# Substitutions in an antibody Fv against a Microviridae nonstructural protein

The surface covered by this antibody Fv comprised a helix, an extended strand, and a short helical turn leading into the C-terminal tail. It belonged to a nonstructural protein from Microviridae sp., and the sequence may represent only one domain. Every structure here was predicted, and every statement about binding was inferred from those predictions without any measurement.

Target sequence: MQKVICSVRDITANVYSNPFTSQNVQTAMRDFAHACRDEASQLFKNPEDFQLFQLGTFDDDLGVIVGSEPKLVANATQFSLSKGE

Starting Fv: VH: DVQLQESGPSLVKPSQTLSLTCSVTGDSDEDDFWSWIRKFPGNRLEYMGYVEYDEETYYNPSLKSRISITRDTSKNQYYLDLNSVTTEDTATYYCANFQLEYWGQGTLVTVSA VL: DIVLTQSPATLSVTPGNSVSLSCRASQSIYTSLHWYQQKSHESPRLLIKYDSDRASGIPSRFRGRGRGTRFRLSINSVETEDFGMYFCQQSNVRPATFGGGTKLEIK

Predicted structure:
Amino acid sequence: MQKVICSVRDITANVYSNPFTSQNVQTAMRDFAHACRDEASQLFKNPEDFQLFQLGTFDDDLGVIVGSEPKLVANATQFSLSKGE
Amino acid sequence: DVQLQESGPSLVKPSQTLSLTCSVTGDSDEDDFWSWIRKFPGNRLEYMGYVEYDEETYYNPSLKSRISITRDTSKNQYYLDLNSVTTEDTATYYCANFQLEYWGQGTLVTVSA
Amino acid sequence: DIVLTQSPATLSVTPGNSVSLSCRASQSIYTSLHWYQQKSHESPRLLIKYDSDRASGIPSRFRGRGRGTRFRLSINSVETEDFGMYFCQQSNVRPATFGGGTKLEIK
Repeated sequence: MQKVICSVRDITANVYSNPFTSQNVQTAMRDFAHACRDEASQLFKNPEDFQLFQLGTFDDDLGVIVGSEPKLVANATQFSLSKGE
Repeated sequence: DVQLQESGPSLVKPSQTLSLTCSVTGDSDEDDFWSWIRKFPGNRLEYMGYVEYDEETYYNPSLKSRISITRDTSKNQYYLDLNSVTTEDTATYYCANFQLEYWGQGTLVTVSA
Repeated sequence: DIVLTQSPATLSVTPGNSVSLSCRASQSIYTSLHWYQQKSHESPRLLIKYDSDRASGIPSRFRGRGRGTRFRLSINSVETEDFGMYFCQQSNVRPATFGGGTKLEIK
């Protein structure tokens, strides 16, 4: 089965989080949206700084990782209200 | 492949509720978010809102008091209700996935007395 | 809301020539700008996502460039099937918003 490899980018720090796998892009986006609503998370506190990227795929039958150029999947600002207004 | 199809009435009277259904077939993902968009005469597009897998919603503030978007995951159907319509709500209505990659065919709804 | 201003409103071109369509955002949207084509009696078709990433099946004659507030869609060697409406759309902040469109028509 082919899974996606994703990471959260901090725009200000210009770094990507440790990569993680998800069943597919939609599952990664769901989990990202939940994190954006968690009041304790940096994604909630500073949504303008964070983006979800897909970095590649992982085939768990073959044990193969295929990387790609990072592809932007979603911005945290698409899921968080602008708190502090 | 994912296919989306809007259905519902083509004519609605002012002050009534416009109700549309989006039916999704093919290899859709239940975790995806589903959006409604409308296109007015004169080619202006407006994003209306979306519903998440867990029924959390976002509505465009321009529509907030009038709009409801819901889902029935067992039927793979997504619904738009727009209350208290006026002739200014005449538009072609589309459903789409969150990333706006897959769009339905669109359905023209005319609001007329 | 982020306002997207497309220009020109109408662009007339002879097939085989190249064109460039503009989209300007009222504030920075980084690269979170997308381009759609819509022909008469059809739904919008995604051409370019995130400024420059062509959607699956889109010919290489379509190219996006831009960042921040200024974006362009280039169509090299326009073909007869390319005539129709073109819209930009931003996904940087919600609500997503669309430009007013550029009509590409035969000269």

Numbering is sequential along each chain and follows no antibody scheme. Binder residues are marked VH or VL, and unmarked residues belong to the target. Initially, VH faced the helix spanning Gln26 to Arg37, VL lay along the strand from Lys71 to Asn75, and both met Gln78 and Phe79. Each mutant was made from and compared with the running best, beginning with the starting Fv.

## VH D31K + VL R94Q

VH Asp31 touched Gln26, hydrogen-bonded to Thr27 and formed a salt bridge with Arg30. VL Arg94 lay against Gln78 and Phe79, bonding to the latter's backbone. Replacing both was predicted to be tolerated, and the running best stood. VH Lys31 bonded to Gln23 despite lying near the like-charged Arg30, while VL Gln94 kept only the Gln78 contact. Neither original charge appeared essential.

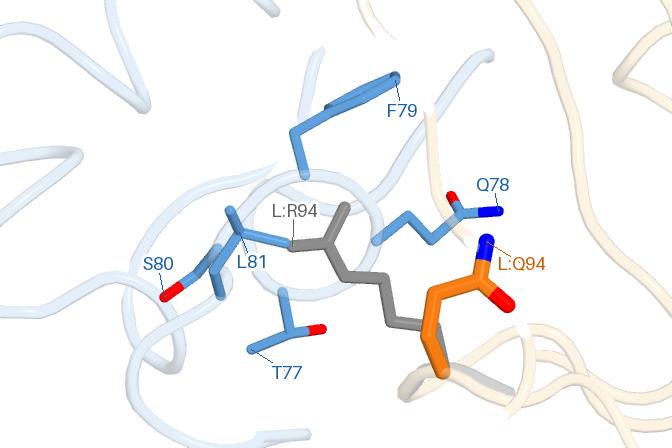
VL R94Q beside Gln78, Phe79 and Ser80, with the old side chain in gray, the new one in orange and target residues in blue. The close-ups each come from a single predicted structure, whose polar contacts are dashed; the discussion ignores those that don't recur across predictions.

## VH E52L

VH Glu52, in CDR-H2, formed a salt bridge with Arg37. The leucine mutant ranked about level and was not retained. Leucine only grazed Arg37, so the ion pair seemed dispensable, perhaps because VH Asp54 also paired with that arginine.

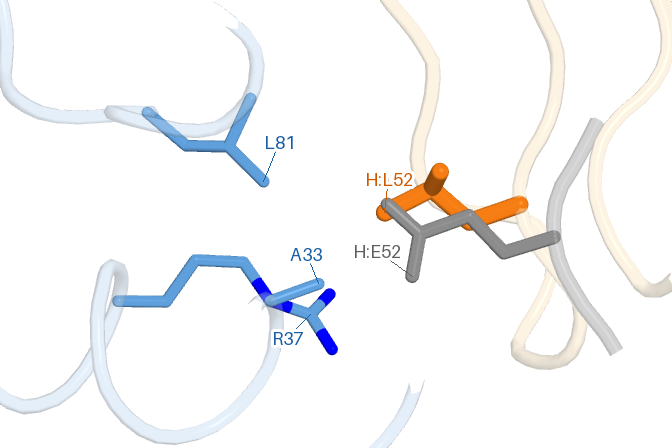
VH E52L near Ala33, Arg37 and Leu81.

## VH F33L + VH Y53F + VL D53Y

VH Phe33 rested against Arg30, Ala33 and Phe79. VH Tyr53 touched Arg30 and hydrogen-bonded to His34, and VL Asp53 paired with Lys71. Together the substitutions were predicted to be severely damaging, and they were discarded. No reliable complex emerged. An aromatic ring, a hydroxyl and a charge had been removed at once, so the cause could not be assigned.

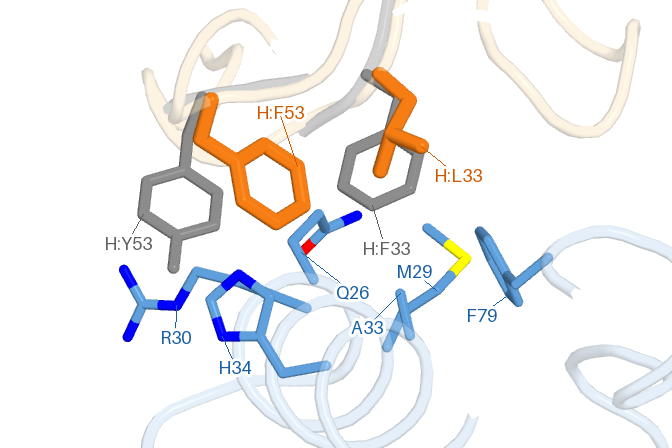
VH F33L and VH Y53F around Arg30, Ala33, His34 and Phe79.

## VL S32A + VL Y50F

VL Ser32 hydrogen-bonded to Asn75, while VL Tyr50 covered Leu72 and Val73 and bonded to the Val73 backbone. Removing both hydroxyls left the ranking essentially unchanged, and the running best stayed. Both bonds disappeared, but VL Phe50 preserved the packing, suggesting that the ring mattered more than its hydroxyl.

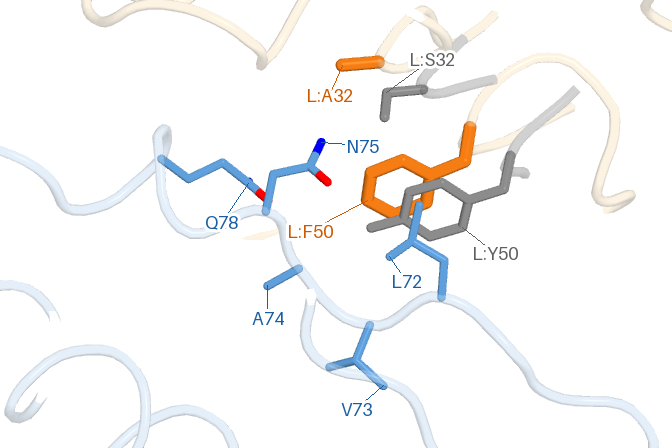
VL Y50F and VL S32A alongside Leu72, Val73 and Asn75.

## VH D31Y

This substitution exchanged the aspartate that engaged Gln26, Thr27 and Arg30 for an aromatic residue. It was predicted to be tolerated but was not adopted. Tyrosine simply leaned against Arg30. With acidic, basic and aromatic residues all accommodated, the position appeared permissive.

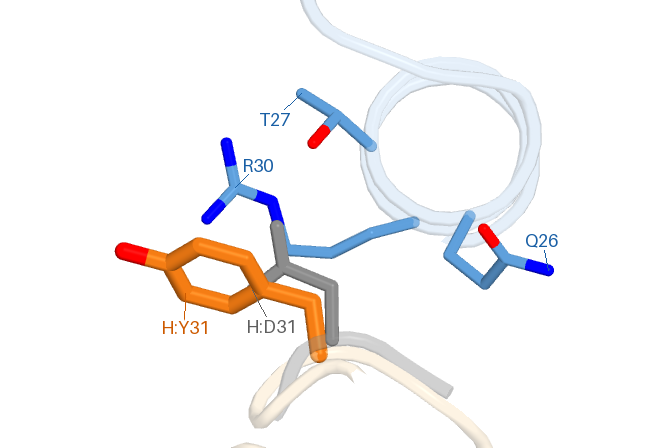
VH D31Y facing Gln26, Thr27 and Arg30.

## VL R94L

VL Arg94, the CDR-L3 residue against Gln78 and Phe79, became leucine. The mutant was expected to be a stronger binder and became the running best. Leucine gave up the backbone hydrogen bond but contacted Gln78, Phe79 and Ser80, and VH Gln99 gained a bond to Gln78. A compact nonpolar side chain probably suited the surface around Phe79 better than a long, charged one. The gain came even though VH Asp54 lost its salt bridge with Arg37.

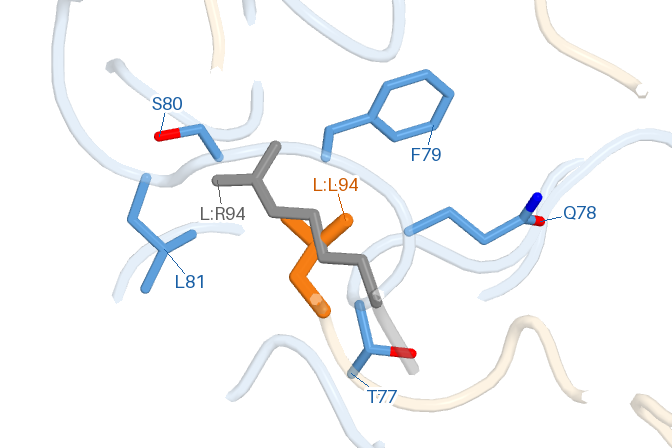
VL R94L against the segment from Thr77 to Leu81.

## VH F98Q

VH Phe98, in CDR-H3, nestled among Met29, Gln78 and Phe79. With glutamine there, the Fv ranked far lower and was set aside. The model could no longer place it with confidence. Met29 and Phe79 offer a hydrophobic patch, which a polar amide would probably cover poorly.

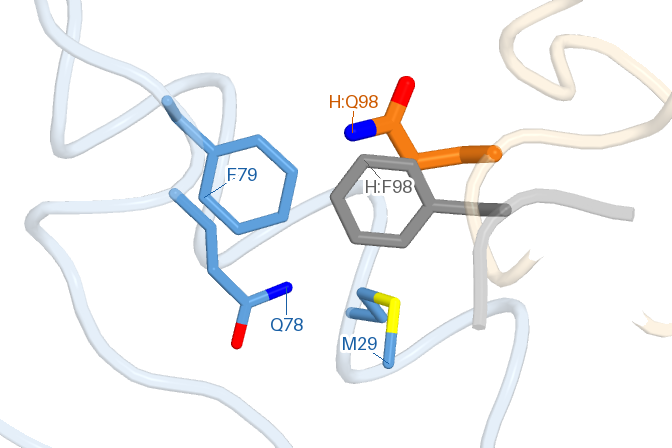
VH F98Q among Met29, Gln78 and Phe79.

## VH Q99F + VL S32K

VH Gln99 touched Met29 and hydrogen-bonded to Gln78 and the Val73 backbone, while VL Ser32 bonded to Asn75. This mutant was expected to be a much weaker binder and was dropped. Its binding mode was uncertain. Since alanine had been accepted at VL position 32, losing the serine's bond seemed an unlikely cause. Crowding by either larger residue, or loss of the glutamine's bonds, was more plausible.

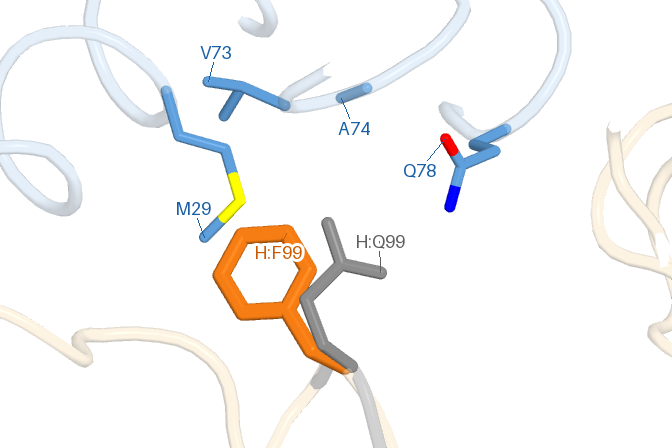
VH Q99F, overlaid on the earlier design's pose, near Met29, Val73 and Gln78.

## VL S91R

The small VL Ser91 sat against Gln78. Arginine in its place was predicted to be highly damaging, and the running best was kept. No dependable arrangement of the complex was found. The long, charged side chain may have been hard to fit among the neighbors it had in this design.

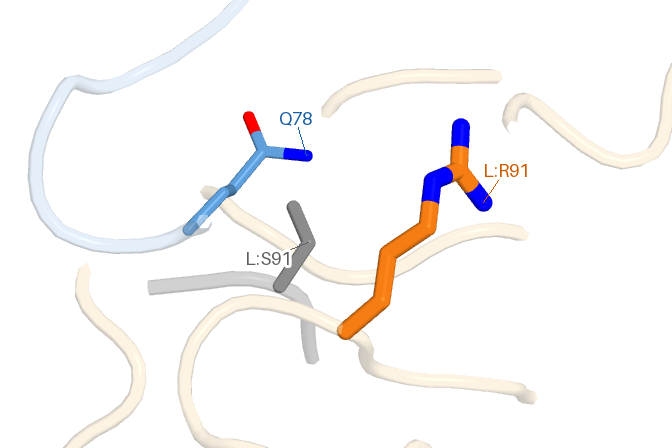
VL S91R next to Gln78.

## VH T57S

VH Thr57 made only glancing contact with Gly84 in the tail. The serine mutant ranked lower and was not kept. Serine had no persistent target contact, VH Tyr50 gained a bond to Arg37, and VL Leu94 lost touch with Phe79. The local contacts did not explain the decline, although threonine's branched side chain may have helped shape CDR-H2.

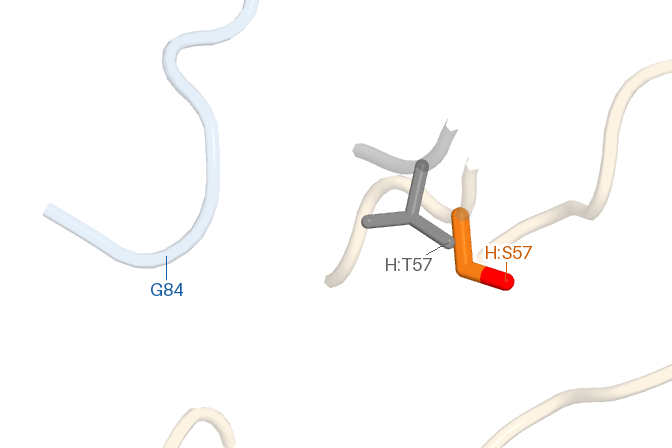
VH T57S near Gly84.

## VL D53H

VL Asp53, in CDR-L2, formed a salt bridge with Lys71 on the strand. Histidine was predicted to be strongly damaging and was rejected. The Fv had no well-defined position on the target. A largely neutral histidine cannot reproduce the ion pair, which may account for part of the loss.

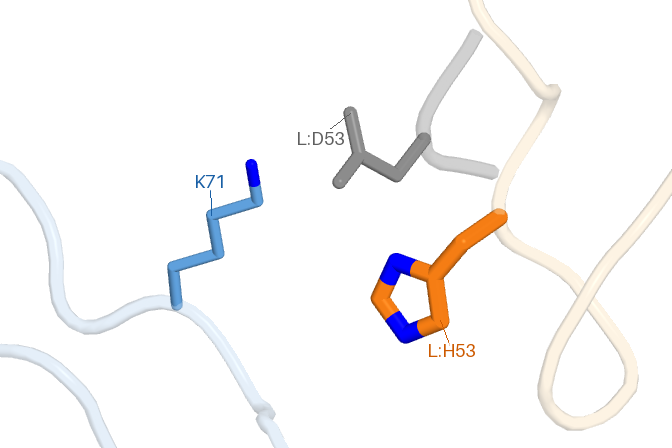
VL D53H opposite Lys71.

## VH E56N + VL Y30R

VH Glu56 touched Lys83 and bonded to the Gly84 backbone, whereas VL Tyr30 had no lasting target contact. The pair of substitutions was predicted to be advantageous, and the mutant became the running best. VH Asn56 kept both tail contacts and added one with Arg37, and VH Asp54 regained its salt bridge there. VL Arg30 hydrogen-bonded to Thr77 and the Glu48 backbone. Arginine's reach may have usefully widened the interface, but neither substitution was tested alone.

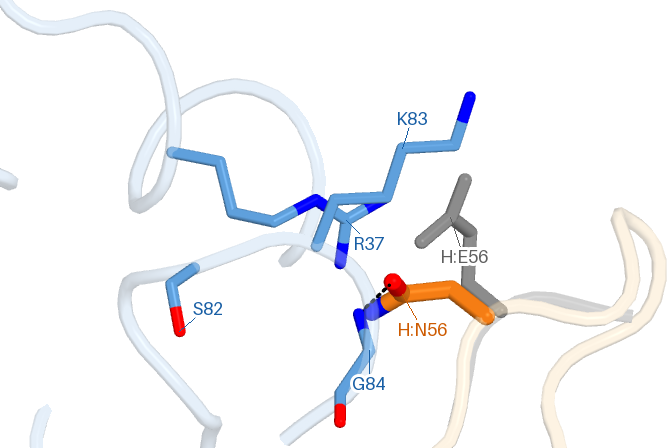
VH E56N with Arg37, Ser82, Lys83 and Gly84.

## VH T57H + VL D53W + VL L94N

VH Thr57 skimmed Gly84 and Glu85, VL Asp53 paired with Lys71, and VL Leu94 covered Gln78 to Ser80. The triple mutant was expected to be a weaker binder and went no further. VH His57 made a backbone-to-backbone bond with Ser82, and VL Trp53 lay against Glu69 and Lys71. VL Asn94 bonded to the Thr77 and Gln78 backbones but lost contact with Phe79 and Ser80. The new hydrogen bonds apparently did not repay the lost packing and ion pairing. The complex nevertheless persisted without VL Asp53, so charge alone probably did not explain the histidine result.

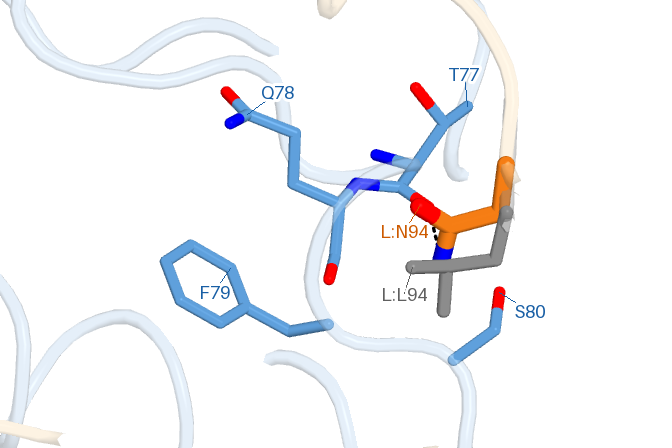
VL L94N beside Thr77, Gln78, Phe79 and Ser80.

## VH Y58S + VL S91G

VH Tyr58 rested on Ser80, and VL Ser91 on Gln78. Shrinking both gave a mutant that ranked far lower and was abandoned. VH Ser58 barely reached Leu81, VL Gly91 only brushed Gln78, and VH Asp29 and VH Asp31 lost contact with Gln26. Reduced packing around the turn was a likely cause, although glycine could also have loosened CDR-L3.

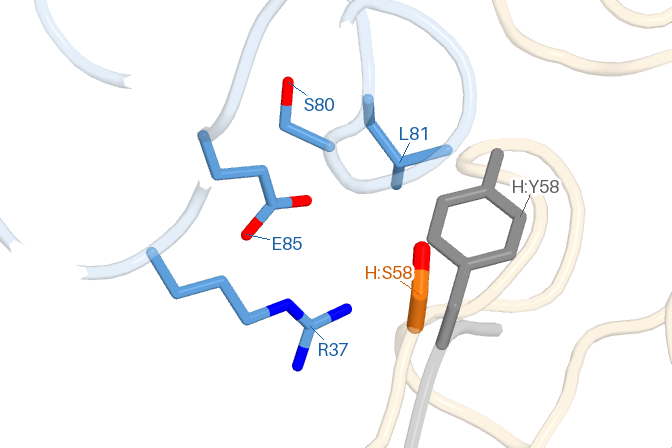
VH Y58S near Arg37, Ser80 and Leu81.

## VH F33Y + VH F98D

VH Phe33 contacted Arg30, Ala33 and Phe79, and VH Phe98 contacted Met29 and Phe79. Making both more polar was predicted to be severely damaging, so the running best remained. No trustworthy complex was obtained. Given the earlier glutamine result, a carboxylate against the hydrophobic patch was the likelier problem, though the tyrosine could not be cleared.

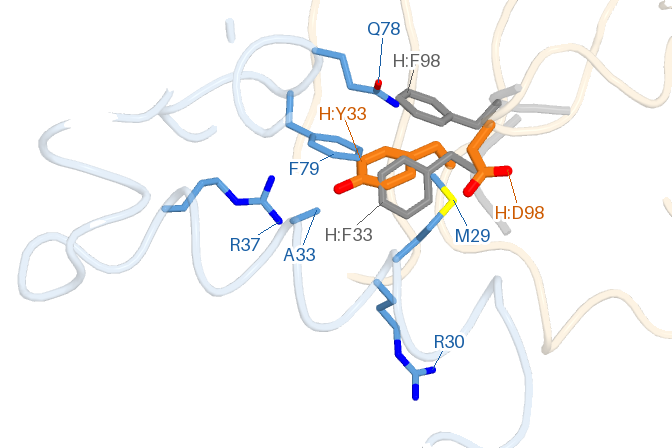
VH F33Y and VH F98D around Met29, Arg30, Ala33 and Phe79.

## VH D32E + VH F98L + VL D53E

VH Asp32 touched Gln26, VH Phe98 covered Met29 and Phe79, and VL Asp53 paired with Lys71. These conservative substitutions together ranked lower and were not carried forward. VH Glu32 added a salt bridge with Arg30, and VH Leu98 and VL Glu53 kept their predecessors' partners. However, VH Asp29 and VH Asp31 lost hydrogen bonds to Asn24 and Thr27, respectively. The decline could not be traced to one substitution, but it was milder than with polar residues at VH position 98, consistent with a need for hydrophobicity there.

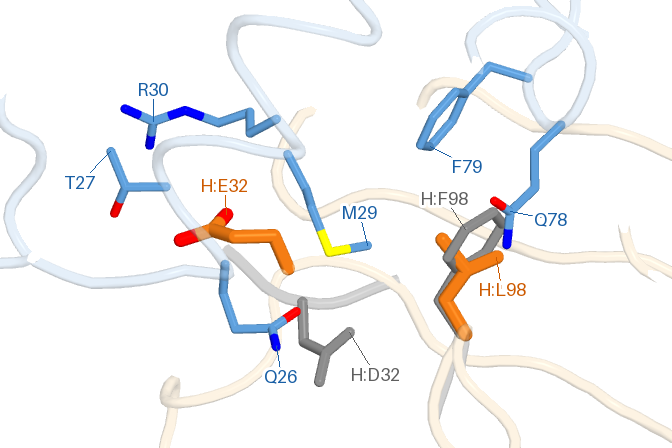
VH F98L and VH D32E near Gln26, Met29, Arg30 and Phe79.

## VH S28P + VL S91R + VL N92S

VH Ser28 had no regular target contact, VL Ser91 touched Gln78, and the backbone of VL Asn92 bonded to Thr77. The mutant was expected to be a stronger binder and became the running best. VL Arg91 lay against Gln78 and bonded through its backbone to Asn75, while VL Ser92 kept the Thr77 bond. VH Pro28 stayed off the target. VH Phe33 gained contact with Met29, and VL Arg30 traded its Thr77 bond for contact with Ile11.

VL S91R had been predicted to be highly damaging on its own, so context evidently mattered. The smaller neighbor may have made room, or proline may have stiffened CDR-H1. The background now also included VH E56N + VL Y30R, and no single substitution could be credited.

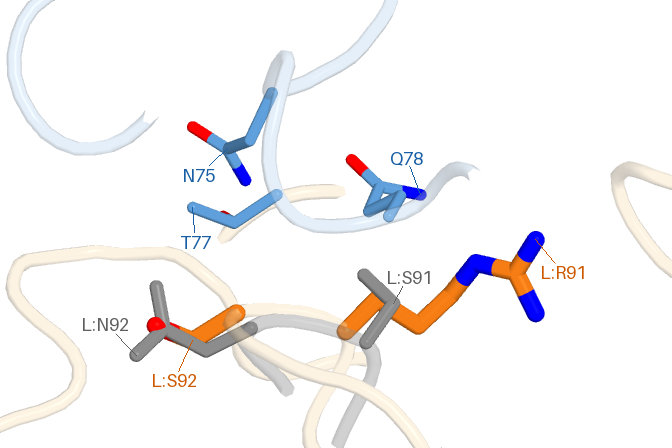
VL N92S and VL S91R beside Asn75, Thr77 and Gln78.

## The resulting Fv and its target

The best design overall carried VH S28P + E56N and VL Y30R + S91R + N92S + R94L. It ranked far higher than the starting Fv, with a confidently predicted interface.

Final Fv: VH: DVQLQESGPSLVKPSQTLSLTCSVTGDPDEDDFWSWIRKFPGNRLEYMGYVEYDENTYYNPSLKSRISITRDTSKNQYYLDLNSVTTEDTATYYCANFQLEYWGQGTLVTVSA VL: DIVLTQSPATLSVTPGNSVSLSCRASQSIRTSLHWYQQKSHESPRLLIKYDSDRASGIPSRFRGRGRGTRFRLSINSVETEDFGMYFCQQRSVLPATFGGGTKLEIK

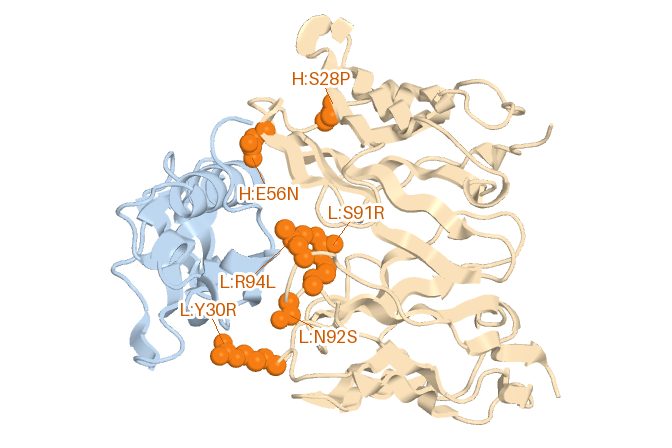
The whole final complex, with the target in pale blue, the Fv in pale orange and side chains that differ from the start as orange spheres.

The predictions favored hydrophobic cover over Met29 and Phe79, supplied by phenylalanines at VH positions 33 and 98 and leucine at VL position 94. The evidence was clearest at VH 98 and VL 94, where single substitutions were tested. Along the strand and turn, the preferred designs kept an aromatic ring at VL 50, glutamine at VH 99, tyrosine at VH 58 and backbone bonds from CDR-L3 to Asn75 and Thr77. Arginines at VL 30 and 91 were favored only in combination with other substitutions.

Threonine at VH 57 and aspartate at VL 53 were also preferred, although the Lys71 salt bridge was not among the final contacts. By contrast, the charges at VH 31 and 52, facing Arg30 and Arg37, were replaceable.

The predictions argued against polar residues at VH 98, against enlarging VH 99 and VL 32 together, and against trimming the side chains that covered Gln78 and Ser80. Overall, they favored preserving close packing around Met29, Gln78 and Phe79 over exchanging it for additional polar bonds.